The target is a TGF-beta family protein from an unclassified Endozoicomonas.

Target sequence: MADPVPTLIDTNATEPTIDIESFSQLVNDKSADEVLELAEKYNVPIYEGKISLDAMTNNFSLETTPYDMSLDSHDDKTDEPQGPDRERRSTNGNKECHLEDLRFDVSKFNFLKGDIRKFYSANVINIKQAVGSCSNIDSLKNAKQHTIAKQKLYEQNYPVQPARCVATSFKKRAFVVMGSQPNMYVIVLDKFVATRAGCR

Starting binder: MKLEIPFESEDELVKAIMLLHDYYSEKYKKKGNYTVKIFEEVYFDGDEENVSYYIVAINKDTGEQTVLAKFDVNNKKIYIYE

This is the structural model for those sequences.
């Protein structure tokens, strides 16, 4: 019986240890934290994405930076999500302020600097939107004191702005991206998926 | 500033805003061509949301604005300036 020839293993490789199709299946519907953990396990590079709206084209653009929020995080303290408008006015119904589906096509993002990069996984993501009325008392159960106050004043015809049904909590979302170099990586979008709606 | 009054609840805040707005609206109706409005101010100090309401008299002829009262929601205090 002939013995197999010893195989030399290159211990200096830094390439991902999984293909993009397998990795995309593995991370499907997982939380961003779980995706980041798996990306580290399989040597998949990780970037932070920031969405901007190009006023001239009215298209969304995506900038990427290395993932390390502790180094350059300077506070922009807005509670606004990334991407399209998440607030929809009531349709004259008496619905409590709540989340409804909002499907967003991430293939519409333009990567800056002309790179040919595409989101590899599902292109349509349910990022959700706030829908409903703040005149419904159930909508105010968890509202801040000042929100309840201004809604009461508004209903008494005092000259204040009414409370608005808005998304109040968000989670990040991680995406698998196909590119040219590297040919696979993960982008994390902060505040991309709404998780709670409320009156403000 | 003439007076500083505390409040505890949103009911007290609402009642105070209504009372002072109605008082100033009547007072300034007699003084001339004024309108009285309520403004909301929201700003952040670090992660802390700060909210105030202001009752303001606006001279419709000159556009001059006079702050009549401030309601500091975070500190639960009413400041009456006139």
């Amino acid at each position: 019986m002939a013995d197999p020839v010893p195989t030399l293993i290159d211990t200096n490789a830094t390439e991902p240890t999984i293909d993009i199709e397998s990795f995309s299946q593995l991370v499907n519907d997982k939380s961003a934290d779980e995706v980041l953990e798996l990306a580290e396990k399989y040597n998949v590079p990780i970037y932070e994405g920031k969405i901007s709206l190009d006023a001239m084209t009215n298209n969304f653009s995506l900038e990427t930076t290395p993932y390390d929020m502790s180094l350059d995080s300077h506070d922009d303290k807005t509670d606004e999500p990334q991407g399209p408008d998440r607030e929809r006015r009531s349709t004259n119904g008496n619905k409590e302020c709540h989340l409804e589906d909002l499907r967003f096509d991430v293939s519409k993002f333009n990567f800056l600097k002309g790179d040919i990069r595409k989101f590899y996984s599902a292109n349509v993501i349910n990022i959700k939107q706030a829908v409903g009325s703040c005149s419904n008392i159930d909508s105010l159960k968890n509202a801040k004191q000042h929100t309840i106050a201004k809604q009461k004043l508004y209903e008494q015809n005092y000259p204040v702005q009414p409370a608005r049904c808005v998304a109040t909590s968000f989670k990040k979302r991680a995406f698998v991206v196909m590119g040219s170099q590297p040919n696979m990586y993960v982008i994390v979008l902060d505040k991309f998926v709404a998780t709670r709606a409320g009156c403000r | 500033m003439k007076l500083e009054i505390p409040f505890e609840s949103e009911d007290e805040l609402v009642k105070a805003i209504m009372l002072l707005h109605d008082y100033y609206s009547e007072k300034y109706k007699k003084k001339g061509n004024y309108t009285v409005k309520i403004f909301e101010e929201v700003y952040f100090d670090g992660d802390e949301e700060n909210v105030s309401y202001y009752i303001v008299a606006i001279n419709k002829d000159t556009g001059e604005q006079t702050v009549l009262a401030k309601f500091d929601v975070n500190n639960k205090k009413i400041y009456i300036y006139e």

All structures and outcomes here are model predictions, and none has been checked by experiment.

Trial 1 makes the binder mutations S9→N and H21→L, and predicted affinity falls. In the parent sequence, S9 only grazes target Q145, while H21, on the first helix, rests against target Y158. Leucine cannot stack as a flat ring does, which may matter here, but the model cannot place the variant reliably enough to show it.

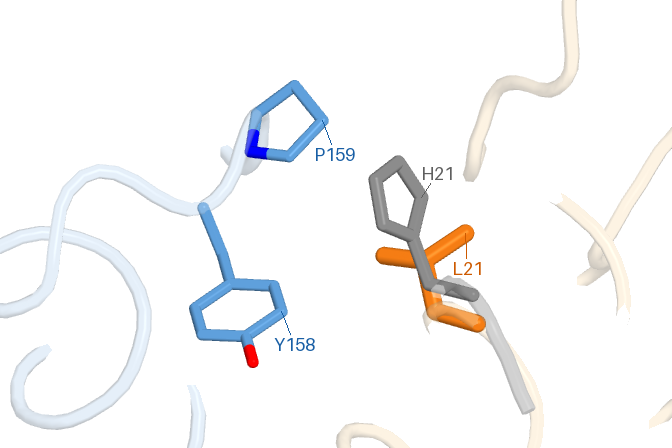
H21→L near target Y158 and P159, with the old side chain in gray, the new one in orange and target residues in blue. Here and below, any dashes link polar atoms that lie close in one sampled model; the discussion ignores those that don't recur across predictions.

Trial 2 combines I38→T, E40→R, F44→W and E49→F, and comes out behind in the prediction. On the binder's second strand, I38 lies against target Y158, P159 and V160, and E40 forms a salt bridge with target K150. Loop residue E49 pairs with target K144, while F44 has no stable partner. The new pose is uncertain, but threonine offers less nonpolar surface, arginine could repel K150, and phenylalanine cannot form a salt bridge.

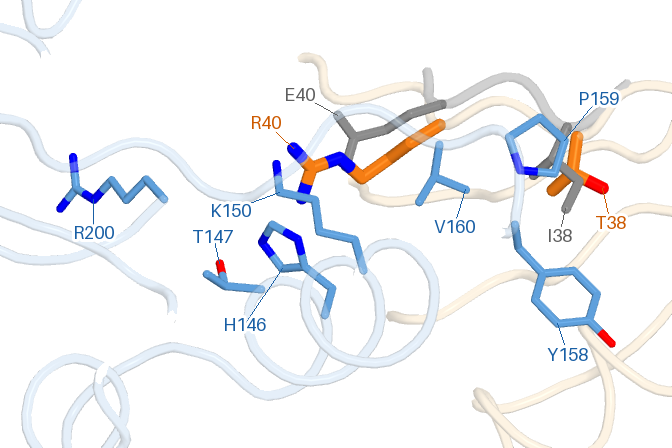
E40→R and I38→T, overlaid on the parent pose, near target K150, Y158, P159 and V160.

With S9→N, E10→F, L13→I and K76→L, trial 3 is less likely to bind, by the model. Of these binder residues, E10 does the most, lying along target Q145, I148 and A149 and pairing with K152. S9 and L13 only brush the target, and K76 stays clear. Losing the glutamate's charge is a plausible cost, though no dependable pose confirms it.

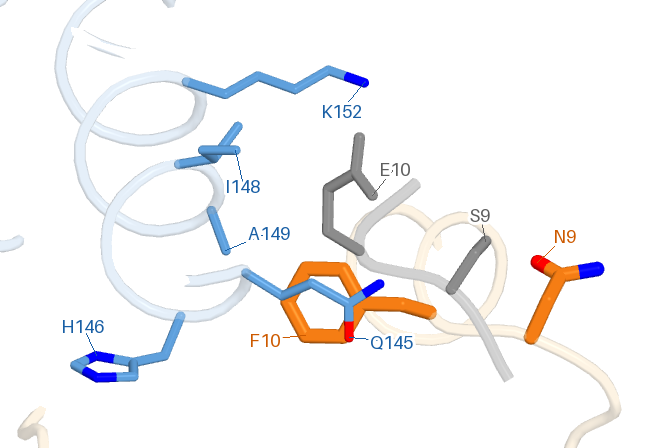
E10→F and S9→N beside target Q145, I148, A149 and K152.

Trial 4 repeats I38→T and E40→R, now with F44→A and E49→D. Predicted affinity falls sharply, and the binder's position is again unresolved. Aspartate keeps the charge that pairs with target K144, although with a shorter reach. The mutations shared with trial 2 remain suspects, but the contacts do not explain the steeper drop.

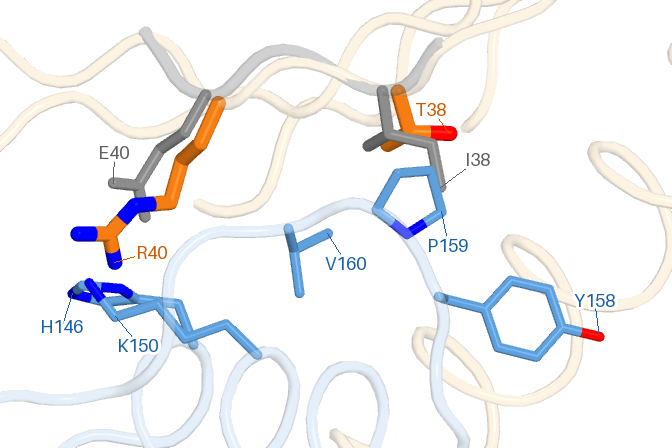
E40→R and I38→T, superimposed on the parent pose, with target H146, K150, Y158 and V160.

In trial 5, E8→Q and D22→N put the binder behind in the prediction. Loop residue E8 hardly reaches target Q145, whereas helical D22 touches target Y158 and hydrogen-bonds to it. An amide usually accepts a tyrosine's hydrogen bond more weakly than a carboxylate does, but without a reliable pose this remains a guess.

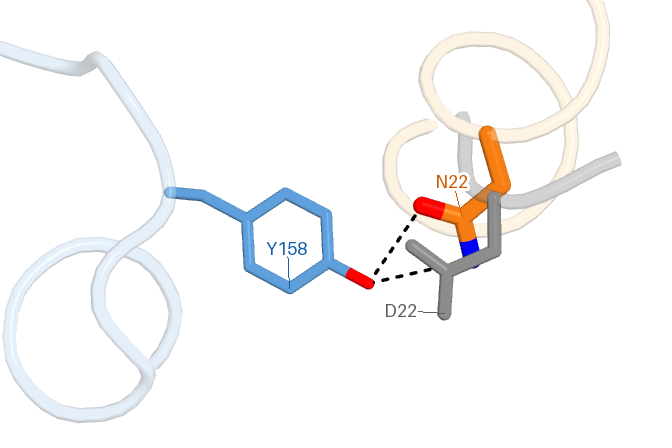
D22→N next to target Y158.

Trial 6 brings V14→Y and E48→D, and predicted affinity is essentially unchanged. On the binder helix, tyrosine keeps valine's contacts with target A149, K152 and L153 and adds a hydrogen bond to Q156. Meanwhile, binder M18 loses its hold on L153 and Q156, so gain and loss may cancel. Position 48 stays off the interface, and the parent sequence is retained.

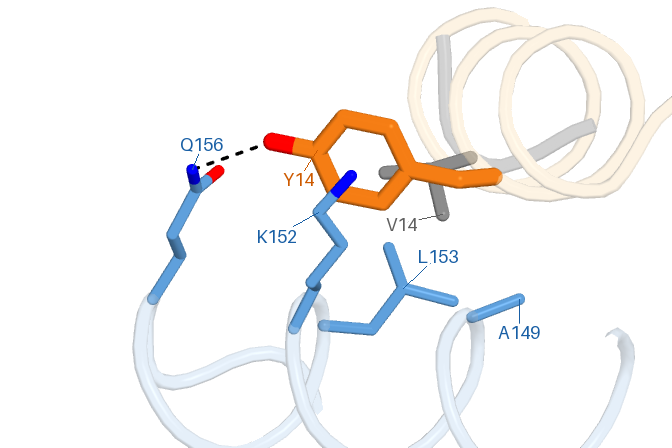
V14→Y among target A149, K152, L153 and Q156.

For trial 7, the mutations are S9→T, M18→I, Y53→M and K70→R, and predicted affinity rises. I18 keeps methionine's contacts with target L153 and Y158 but not Q156. On the third strand, M53 still touches target K150 while giving up tyrosine's packing and hydrogen bond with H146. Binder E40 now hydrogen-bonds to that histidine, perhaps using the freed space, and E49 settles against target K144. Positions 9 and 70 contribute little directly. No single mutation can be credited, and all four enter the parent sequence.

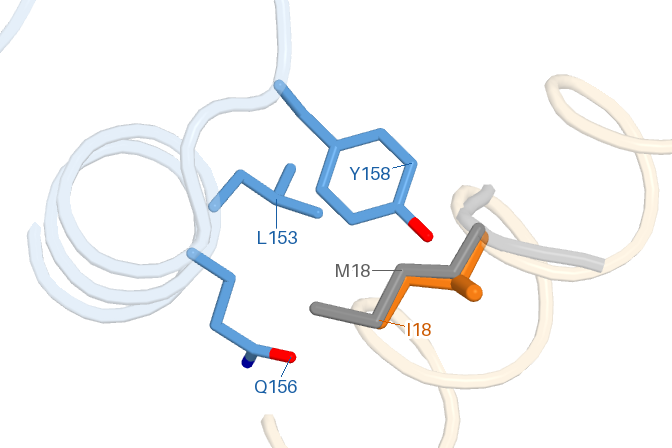
M18→I with target L153, Q156 and Y158.

Trial 8, with E8→N, T9→Y, D11→Q and I38→Y, lands far behind in the prediction. Binder positions 8 and 9 are peripheral, but D11 supplies a salt bridge to target K152 that glutamine cannot make. I38 fits against target P159 and V160, with a backbone hydrogen bond to P159, and a tyrosine might crowd that close approach. The model finds no convincing pose.

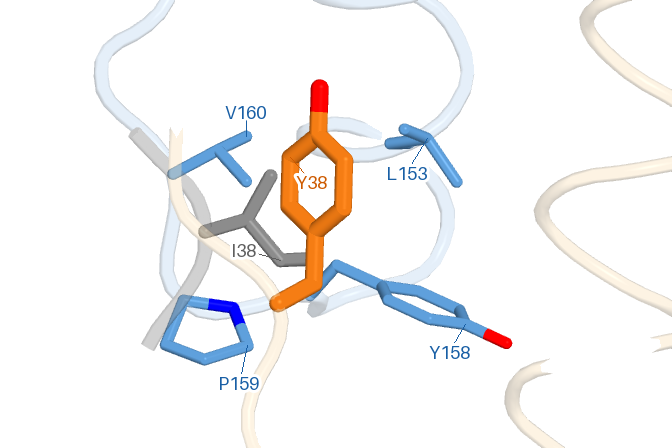
I38→Y near target L153, Y158, P159 and V160.

Trial 9 introduces L13→V, V36→T, V51→W and K76→Y, leaving the binder much less likely to bind, by the model. In the parent sequence, L13 touches target A149, V36 skims P159, V51 sits against H146, and K76 has no partner. Tryptophan may be too large beside H146, and valine suits a helix less well than leucine, but the variant's placement is too uncertain to tell.

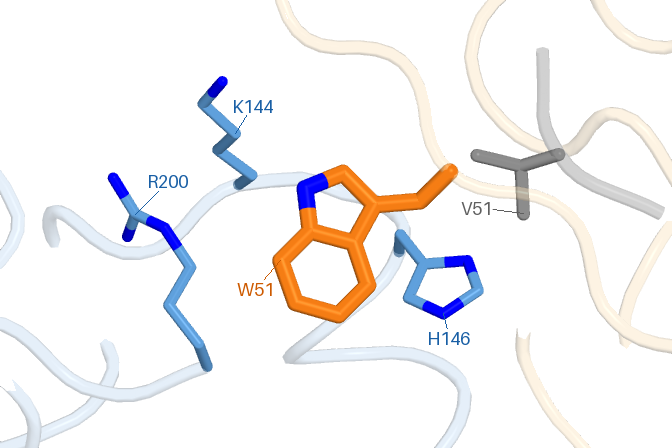
V51→W beside target K144 and H146.

The mutations in trial 10 are E8→N, E10→D, V36→E and E40→N, and predicted affinity drops steeply. Binder E8 and V36 lie at the fringe, and E10 rests on target Q145 and I148. E40 both hydrogen-bonds to target H146 and pairs with K150, a job for which asparagine is short and lacks the charge. That is a reasonable suspect, although no trustworthy pose emerges.

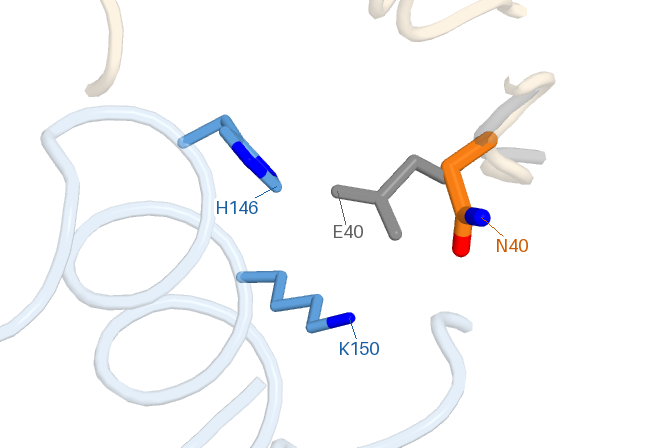
E40→N, overlaid on the parent pose, with target H146 and K150.

Trial 11 pairs L13→Y with D22→S and comes out behind in the prediction. Y13 keeps leucine's contact with target A149 and adds packing and a hydrogen bond with H146. However, S22 no longer reaches target Y158, and binder I38 loses its backbone bond to P159. Together with trial 5, this suggests that D22 is worth keeping, though neither trial tests it alone.

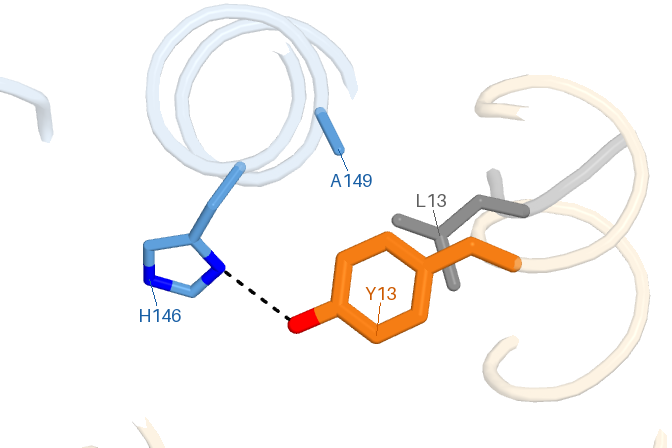
L13→Y with target H146 and A149.

Trial 12 makes Y24→F, T35→E, V42→I and N50→D, and the binder is more likely to bind, by the model. None of the old residues has a steady target contact, and F24 and E35 still have none. In a shifted pose, I42 on the second strand nestles against target I137, L140 and C199, with a backbone hydrogen bond to C199. Loop residue D50 hydrogen-bonds to target N142, and the backbone bond of binder I38 moves from P159 to Q161. Covering a new hydrophobic patch plausibly helps, and all four mutations are carried forward.

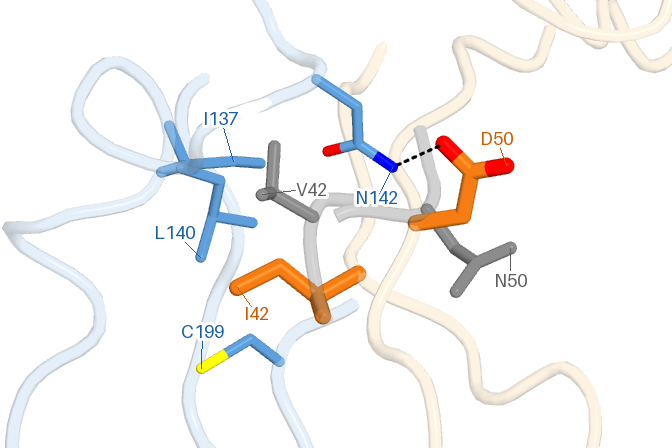
V42→I and N50→D, with the old binder laid onto the new pose, near target I137, L140, N142 and C199.

With N59→D and V73→F, trial 13 comes out ahead in the prediction. Binder position 59 stays away from the target. In a loop, V73 touches target Q145 and H146, and the broader phenylalanine extends this to N142 and A149. The pose shifts again, bringing binder Y43 against target T168 and R196 and taking E40 away from the like-charged target D138. The ring is the likelier cause, though it is not tested alone, and both mutations join the parent sequence.

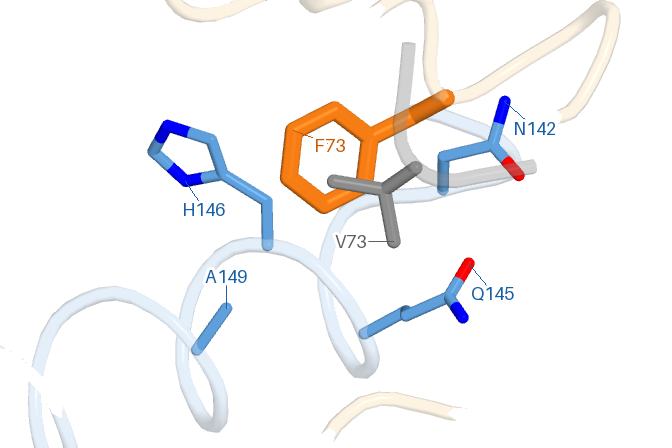
V73→F among target N142, Q145, H146 and A149.

Trial 14 applies E8→K, I18→K, E41→Q and F44→W, and predicted affinity falls a long way. Binder K8 leaves target Q145, and K18 hydrogen-bonds to Q156 but loses the hydrophobic contact with L153. Q41 still touches target R200, without glutamate's salt bridge. F44, by now seated against target E96, C97, I137 and L140, becomes a tryptophan that keeps only E96 and L140. Several losses probably add up, and the larger ring covers less of the patch.

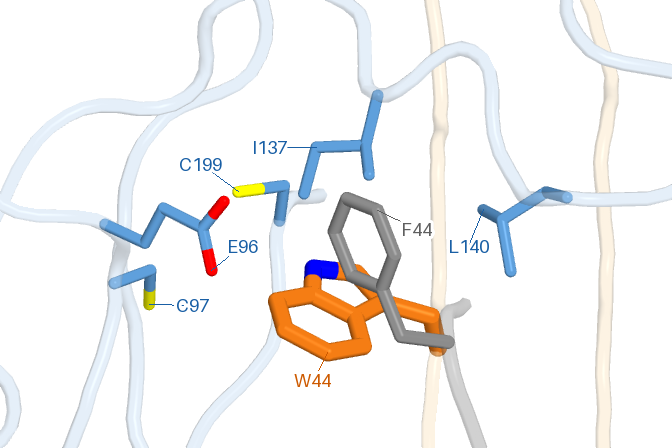
F44→W, with the old binder laid onto the new pose, near target E96, C97, I137 and L140.

In trial 15, E41→H and Y43→F leave the binder well behind in the prediction. H41 touches target R200 but forms no salt bridge. Y43 hydrogen-bonds to target T168 and lies along R196, A197 and G198, whereas phenylalanine, lacking the hydroxyl, only skims that strand. These polar links may hold this edge of the binder in place.

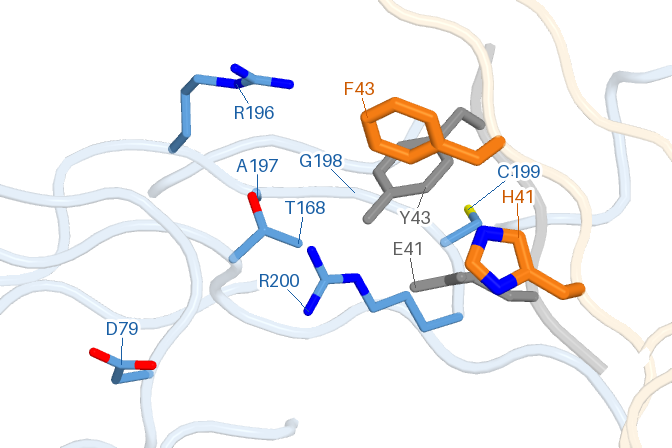
Y43→F and E41→H beside target T168, R196, G198 and R200.

Trial 16 carries I38→L, F44→Y, D45→N and F73→S, and predicted affinity falls markedly. The pose shifts, and binder L38 keeps target V160 but loses Y158 and the backbone bond to Q161. Y44 leaves its hydrophobic patch and N45 lacks aspartate's salt bridge to target R196, both ending up loosely near K77. S73 hydrogen-bonds to the backbone of target H146 but covers much less surface than phenylalanine. Any of these losses could contribute.

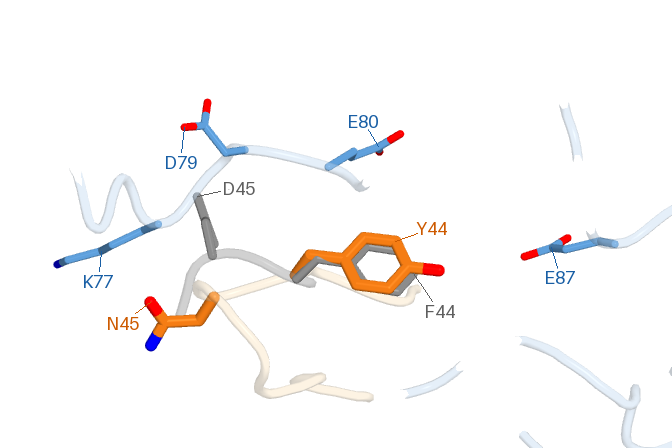
F44→Y and D45→N, with the old binder laid onto the new pose, near target K77, D79, E80 and E87.

With D22→W, F39→N, E40→N and Y43→L, trial 17 is far less likely to bind, by the model. Each mutation replaces a working binder side chain: D22 bonds to target Y158, F39 rests on Q161, E40 links H146 and K150, and Y43 bonds to T168. The replacements are poorly suited to those roles, but the pose is too doubtful to apportion blame.

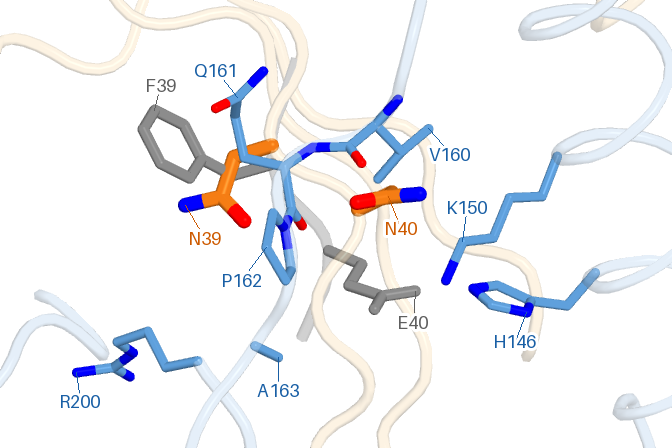
E40→N and F39→N, overlaid on the parent pose, near target H146, K150, V160 and Q161.

The best design is the parent sequence from trial 13, which has a confidently modelled interface and far higher predicted affinity than the start. It carries S9→T, M18→I, Y24→F, T35→E, V42→I, N50→D, Y53→M, N59→D, K70→R and V73→F.

Final binder: MKLEIPFETEDELVKAIILLHDYFSEKYKKKGNYEVKIFEEIYFDGDEEDVSMYIVAIDKDTGEQTVLARFDFNNKKIYIYE

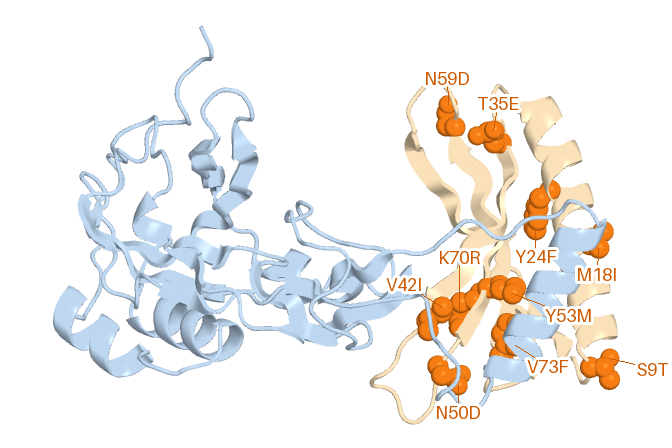
The final complex, with the target in pale blue, the binder in pale orange and the mutated side chains as orange spheres.

The predictions favor a binder that covers the target's Q145–Q156 helix and neighboring Y158 with nonpolar side chains, here V14, I17, I18, M53 and F73, with H21 also against Y158. They also favor a strand that makes backbone hydrogen bonds to target Q161 and C199, with isoleucine at binder positions 38 and 42, followed by F44 on the patch around target I137 and L140.

Around this packing, the model prefers acids facing the target's basic residues: binder D11 with K152, E40 with K150, E41 with R200 and D45 with R196. Hydrogen bonds from binder D22 to Y158, Y43 to T168 and D50 to N142 complete the interface.

The predictions argue against neutralizing or reversing those acids, putting a charge at binder position 18, removing the Y43 hydroxyl, or replacing I38 or F44 even with close relatives. A new hydrogen bond brings no predicted gain in variants that give up packing elsewhere. Because every trial changes several residues together, these preferences are inferences about individual positions.